Researcher: The target is the tRNA threonylcarbamoyladenosine biosynthesis protein TsaE from a Myxococcales bacterium.

Target sequence: MIGATEGWLLTDAEATRAAGAALGRLVPAGLVLLAEGDLGAGKTTFAQGLARGLGVPPEHYVNSPTFAILQTHPGRVPFHHIDLYRLGDPDEIWALGLDDVLEGDGVSFVEWPERWPELAEGPHLRVHLADGPGGGRRLEITAQGAVAEGVRQAFIAAHGS

Starting minibinder: RRRRRRRRLRRSSPEGRRERLELALRLFITFTRDYLEMIERGEPAEAAAQGLSVIAAALARAIRDYQ

Here is the predicted structure of the unmutated complex.
């Protein structure tokens, strides 16, 4: 089942962080979030927001994990920030054990998930960021699976659209 | 669930252990080269060092399981 699409206009980086924080307050352990969008579309800024919403302490600074591959931050539940950009195929992801990380008890935010197409076949919350008017961003959120759909609905109710 | 079970079975098989070792080693070589190039250019490389730690841990596990 394909979930309904909701769109939001985000005027600047703090609006992007605020949207991430609203979502971060709602996400339960075990949820996988797939971050989609071109390079520079605000995915890492959104992740900073998620970390804030999950209660990650500010001294655990969230930066682009492109070179780090995986960074885990302490929060309400563990926050796994993953970037697959530099991995060439799913076998490399498997060799690194990243599948085990996603199946654990944290919340995972995966940038460049198209490097691992299998992720889209299971339950997930899709977060899509694109360029918007006036140098801002357009955010779309879709859900696959009952838990993800419940989170999406709670985000709509709390954040407004 | 079947995909998770298949990944677990692959990981424990003799051929899967060889595959993991080869892939982890190839990743380690590639990321080390990129890291050293960043150092030579004077670029901030702390995140790249963290990535090497992730790969090194995976490589260490692959070596232990291969033996």
């Amino acid at each position: 089942m394909i979930g309904a699409t909701e769109g939001w206009l985000l005027t600047d980086a703090e609006a992007t962080r605020a949207a991430g924080a609203a979502l971060g307050r709602l996400v339960p352990a075990g949820l996988v979030l797939l971050a989609e969008g071109d390079l520079g579309a605000g995915k890492t800024t959104f992740a900073q927001g998620l970390a804030r919403g999950l209660g990650v302490p500010p001294e655990h600074y969230v930066n682009s994990p492109t070179f780090a591959i995986l960074q885990t931050h302490p929060g309400r539940v563990p926050f796994h920030h993953i970037d697959l950009y530099r991995l060439g195929d799913p076998d490399e992801i498997w060799a690194l054990g990243l599948d085990d990380v996603l199946e654990g008890d944290g919340v995972s935010f995966v940038e460049w998930p198209e490097r691992w197409p299998e992720l889209a076949e299971g339950p997930h919350l899709r977060v899509h960021l694109a360029d918007g008017p006036g140098g801002g961003r357009r955010l779309e959120i879709t859900a696959q699976g009952a838990v993800a759909e419940g989170v999406r609905q709670a985000f709509i109710a709390a954040h407004g659209s | 669930r079947r995909r998770r079970r298949r990944r677990r079975l692959r990981r424990s098989s003799p051929e899967g252990r060889r595959e993991r070792l080869e892939l982890a080693l190839r990743l380690f070589i590639t990321f080390t080269r990129d890291y050293l190039e960043m150092i030579e250019r004077g670029e901030p490389a702390e995140a790249a060092a963290q990535g090497l730690s992730v790969i090194a841990a995976a490589l260490a596990r692959a070596i232990r399981d291969y033996q």

Every structure and outcome here is predicted, and none rests on binding measurements.

The first design is p.Ala47Met, in the binder's third helix, where alanine only grazes target Phe67 and Ala68. What happens?

Modeller: It scores far below the starting design, which remains the reference. Methionine rests against target Phe67, and binder Tyr35 gains contacts there too. However, binder Arg4 loses target Glu103, and binder Arg7 loses its salt bridge to target Asp99. The larger side chain may shift the binder at the first helix's expense.

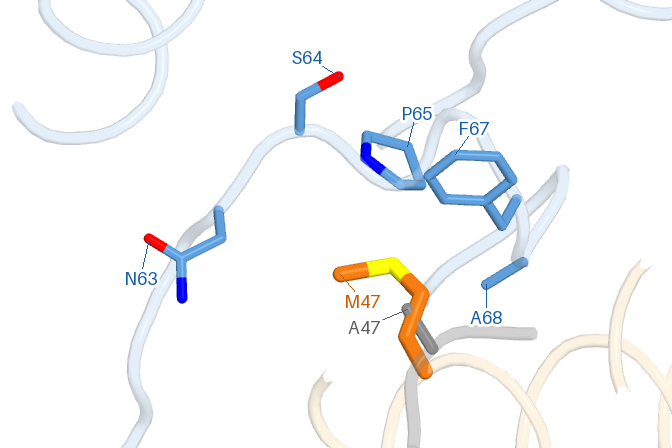
Close-up of p.Ala47Met with target residues in blue, including Phe67 and Ala68, the old side chain in gray and the new in orange. Only one of the repeated predictions is pictured each time, with dashes for its possible hydrogen bonds; the text follows the consensus of the predictions, so the two can differ.

Researcher: What about p.Arg1Ser? This arginine, at the binder's N-terminus, makes no lasting contact with the target.

Modeller: The modelled interaction gets stronger, and this design becomes the reference. Serine makes no lasting contact either, and binder Asp34 loses its packing against target Arg86, so the contacts don't explain the gain.

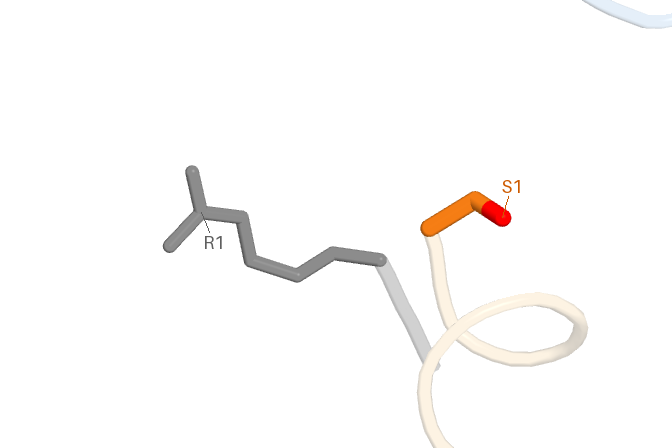
Close-up of p.Arg1Ser, with no target residue near enough to draw.

Researcher: With Ser1 carried forward, how does p.Ser53Ala fare? Ser53, in the third helix, has no persistent partner on the target.

Modeller: It scores level with the reference and is not kept. Alanine also stays clear of the target, which probably explains the indifference.

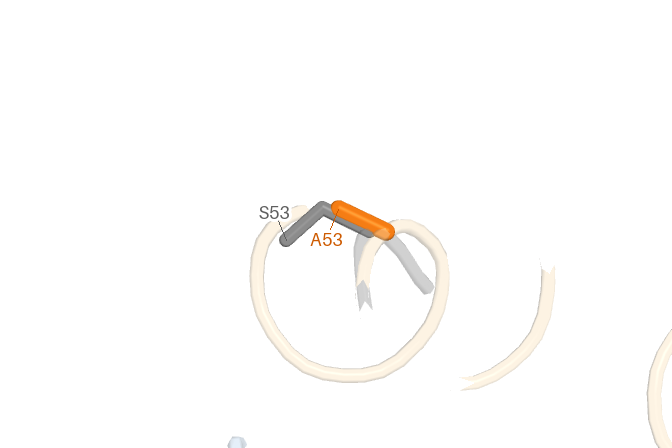
Close-up of p.Ser53Ala, with no target residue nearby.

Researcher: In the second helix, Gly16 just brushes target Trp94. What does p.Gly16Thr do?

Modeller: The modelled interaction gets much weaker. Threonine presses against the tryptophan, but binder Arg7 loses its backbone hydrogen bond to that residue. Binder Arg3 also loses target Glu118, and binder Arg10 its salt bridge to target Asp91. Glycine probably leaves room that the first helix needs to settle around the ring.

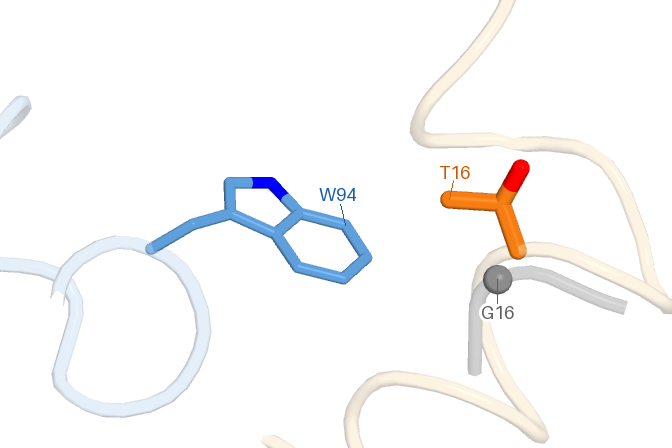
Close-up of p.Gly16Thr with target Trp94.

Researcher: One turn along, Arg20 lies against target Trp94 and Ala95. And p.Arg20Val?

Modeller: That design scores below the reference. Valine touches the same residues, so the contacts alone don't account for it. Arginine's long, flexible chain and charged tip may suit this acidic neighbourhood better.

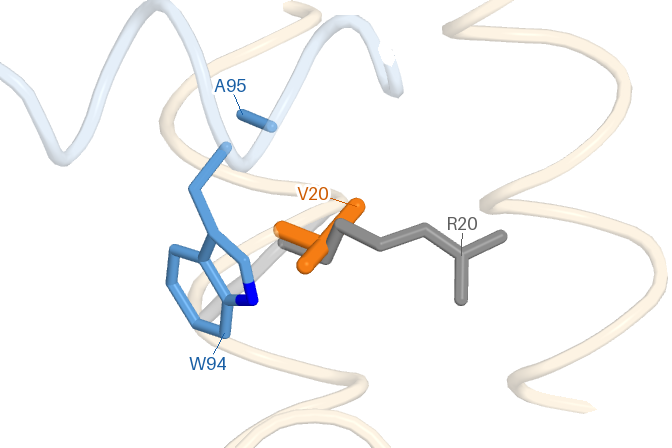
Close-up of p.Arg20Val with target Trp94 and Ala95.

Researcher: What comes of p.Gly16Tyr, at the glycine that skims target Trp94?

Modeller: It falls far below the reference. Tyrosine both contacts the tryptophan and hydrogen-bonds to it, yet binder Arg7 again loses its backbone hydrogen bond there, along with its salt bridge to target Glu118. Binder Arg4 loses target Glu103. As with threonine, added bulk seems to displace the first helix.

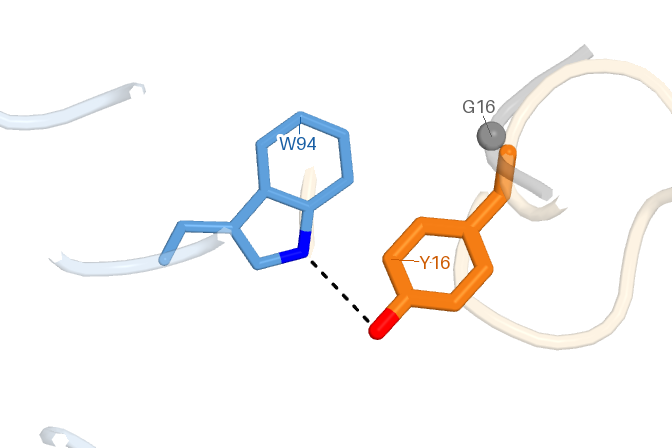
Close-up of p.Gly16Tyr with target Trp94.

Researcher: How about p.Arg20Trp, putting an aromatic ring where arginine meets target Trp94 and Ala95?

Modeller: The result is a much weaker modelled interaction. The new ring keeps both contacts and adds a hydrogen bond to the backbone of target Ala95. The contacts don't explain the drop, though rigid bulk may be a poor substitute for a flexible, charged chain.

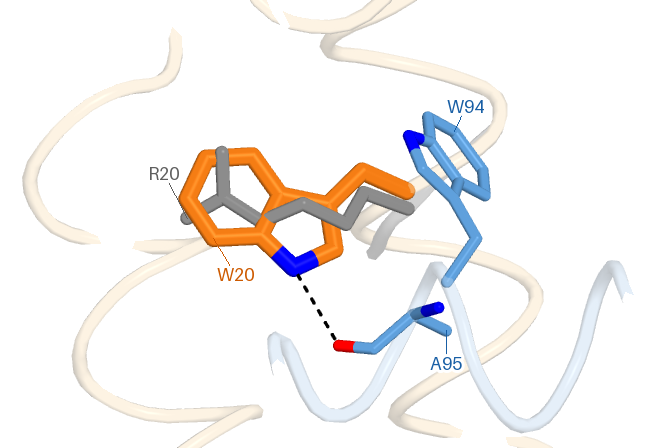
Close-up of p.Arg20Trp with target Trp94 and Ala95.

Researcher: Ile55, in the third helix, nestles against target Ile69 and Leu96. What is predicted for p.Ile55Val?

Modeller: The modelled interaction gets weaker. Valine, one carbon smaller, hardly reaches either residue. This hydrophobic patch apparently needs isoleucine's extra length to fill it.

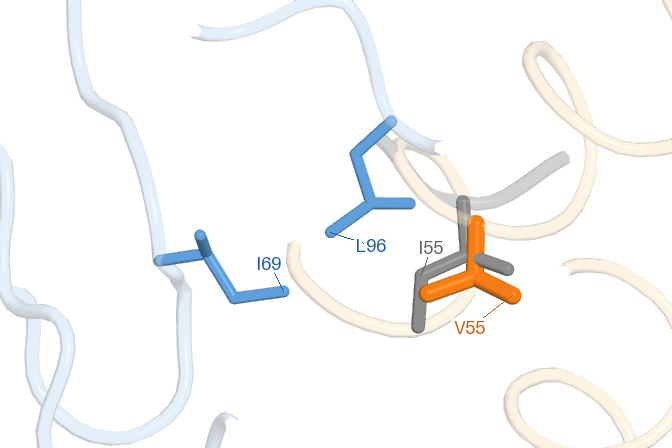
Close-up of p.Ile55Val with target Ile69 and Leu96.

Researcher: Leu23, in the second helix, sits against target Asp91, Trp94 and Ala95. Where does p.Leu23Ile land?

Modeller: Above the reference, so it takes over, carrying both Ser1 and Ile23. Isoleucine keeps target Asp91 and Ala95 and trades Trp94 for Glu92. The two side chains are alike in size and hydrophobicity, so the gain probably comes from shape, with branching nearer the backbone fitting this target helix better.

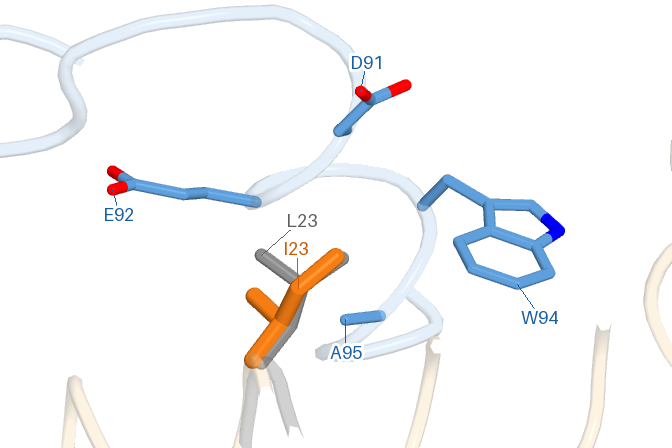
Close-up of p.Leu23Ile with target Asp91, Glu92, Trp94 and Ala95.

Researcher: And p.Val54Leu? This third-helix valine has only glancing contact with target Ala68 and Leu70.

Modeller: The modelled interaction is essentially unchanged, and valine stays. Leucine reaches target Ile69 and Leu70, so there seems to be room for it, but the added hydrophobic contact brings no clear benefit.

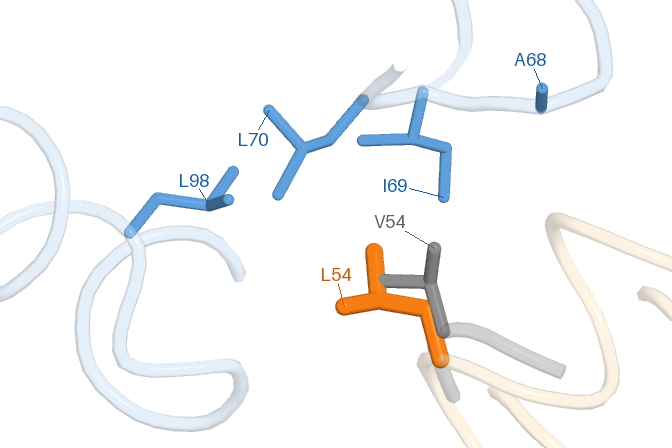
Close-up of p.Val54Leu with target Ala68, Ile69, Leu70 and Leu98.

Researcher: Arg10, in the first helix, forms a salt bridge with target Asp91 and leans on target Trp94. What follows from p.Arg10Gly?

Modeller: A weaker modelled interaction. Glycine cannot make the salt bridge and scarcely meets the tryptophan. Binder Arg3 also loses target Glu118, and binder Arg11 its hydrogen bond to the backbone of target Trp94. Arg10 likely helps hold the whole helix in position.

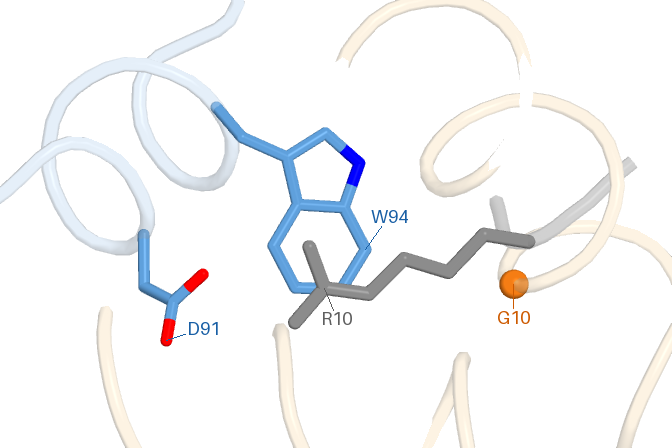
Close-up of p.Arg10Gly with target Asp91 and Trp94.

Researcher: Does p.Ala49Gly change anything? Ala49, in the third helix, has no regular contact with the target.

Modeller: It scores about the same as the reference and is not adopted. Glycine stays off the target too, so the methyl group seems to matter little to the interface.

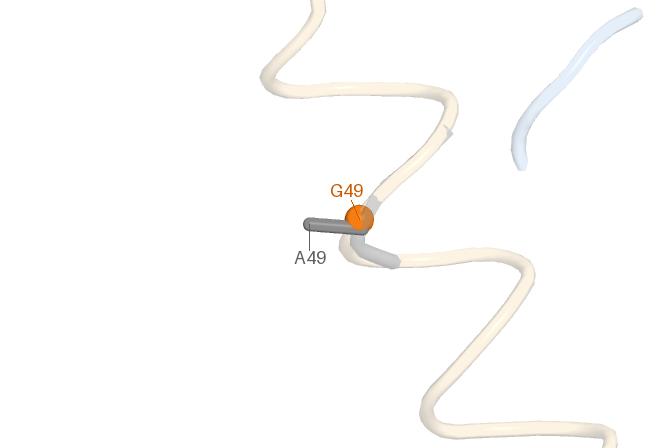
Close-up of p.Ala49Gly, with no target residue nearby.

Researcher: What of p.Arg20Leu, at the arginine resting on target Trp94 and Ala95?

Modeller: This one scores far below the reference. Leucine retains only target Ala95. Binder Arg3 gains a hydrogen bond to the backbone of target Glu118, but binder Arg7 loses its salt bridge to that glutamate. Binder Arg11 loses its packing against target Trp94 and its salt bridge to target Asp99. Here the substitution appears to unsettle the neighbouring helix as well.

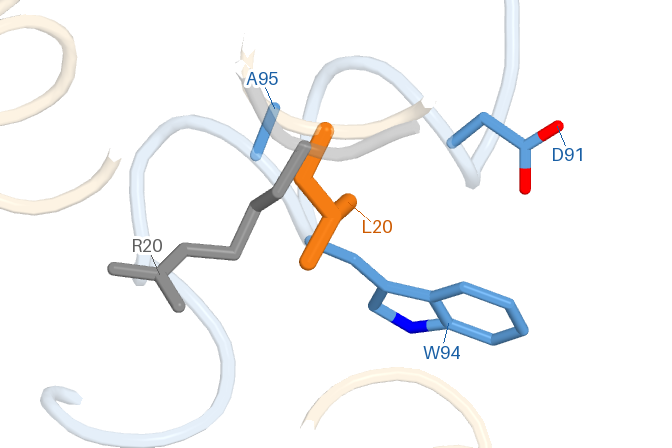
Close-up of p.Arg20Leu with target Asp91, Trp94 and Ala95.

Researcher: How does p.Arg10Phe compare, replacing the arginine that pairs with target Asp91 and touches target Trp94?

Modeller: The modelled interaction weakens. Phenylalanine lies against target Asp91, Trp94 and Ala95, while binder Arg6 takes over the salt bridge and also touches the tryptophan. Meanwhile, binder Arg3 and Arg7 lose their salt bridges to target Glu121 and Glu118, respectively, and binder Arg4 loses target Glu103. Together with the glycine result, this suggests that a charged anchor at position 10 keeps the helix aligned.

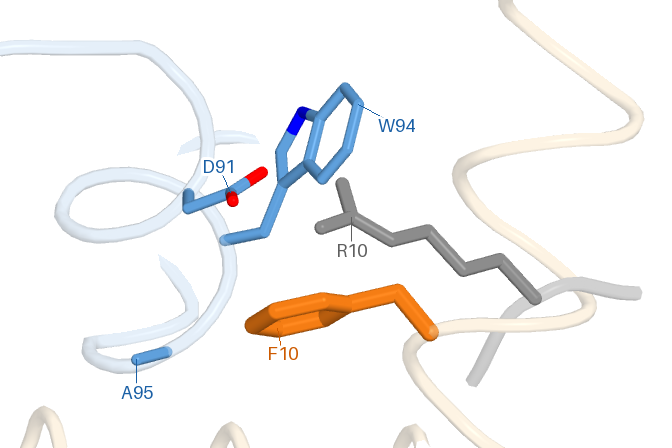
Close-up of p.Arg10Phe with target Asp91, Trp94 and Ala95.

Researcher: And p.Arg20Gln, a neutral polar residue where arginine contacts target Trp94 and Ala95?

Modeller: It comes in below the reference. Glutamine keeps both contacts and hydrogen-bonds to the backbone of target Ala95. Valine, tryptophan, leucine and glutamine differ widely, but all lack positive charge. Attraction to the acidic surface may therefore matter, although Arg20 shows no salt bridge.

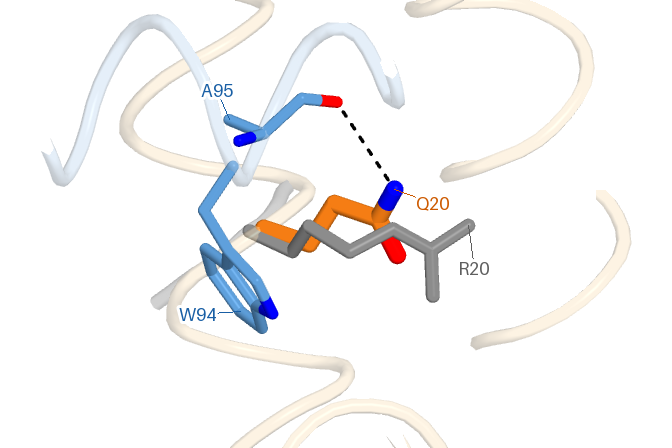
Close-up of p.Arg20Gln with target Trp94 and Ala95.

Researcher: Ala48, in the third helix, now only lightly touches target Phe67. What does p.Ala48Lys give?

Modeller: The modelled interaction gets weaker. Lysine lies along target Phe67 but brings its positive charge close to target Arg86, and repulsion probably outweighs the added contact.

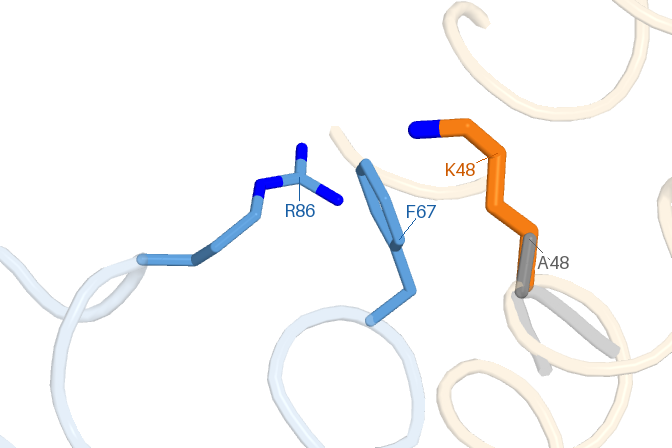
Close-up of p.Ala48Lys with target Phe67 and Arg86.

Researcher: Which design is best overall?

Modeller: The one combining p.Arg1Ser and p.Leu23Ile. It scores far above the starting design, and its interface is predicted with confidence.

Final sequence: SRRRRRRRLRRSSPEGRRERLEIALRLFITFTRDYLEMIERGEPAEAAAQGLSVIAAALARAIRDYQ

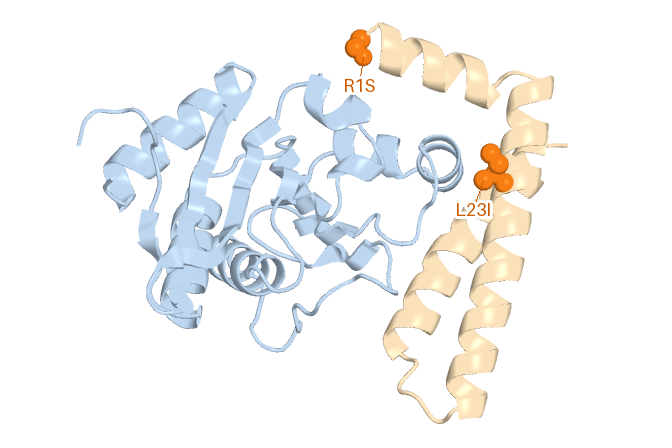
The final complex, with the target pale blue, the binder pale orange and the side chains that differ from the start as orange spheres.

Researcher: What does this target want from a binder?

Modeller: The predictions favor arginines at binder positions 3, 4, 7, 10 and 11, facing target Asp91, Asp99, Glu103, Glu118 and Glu121. Around target Trp94, they favor arginine at binder position 20 and glycine at 16.

Hydrophobic side chains carry much of the rest. Binder Ile23 fits against target Ala95, while binder Leu27, Phe31, Ile55 and Ala58 together cover target Ile69 and Leu96. Binder Asp34 pairs with target Arg86, and binder Gln50 and Arg61 hydrogen-bond to target Gln71 and the Leu96 backbone, respectively. Of these, only positions 23 and 55 are probed by substitution, and both favor isoleucine.

On the binder, serine is preferred to arginine at position 1, and positions 49, 53 and 54 tolerate modest changes. The predictions argue against bulk at 16 or 47, a shorter side chain at 55, neutral replacements at 10 or 20, and positive charge at 48, near target Arg86. An extra local contact is a poor trade when it costs the first helix its salt bridges.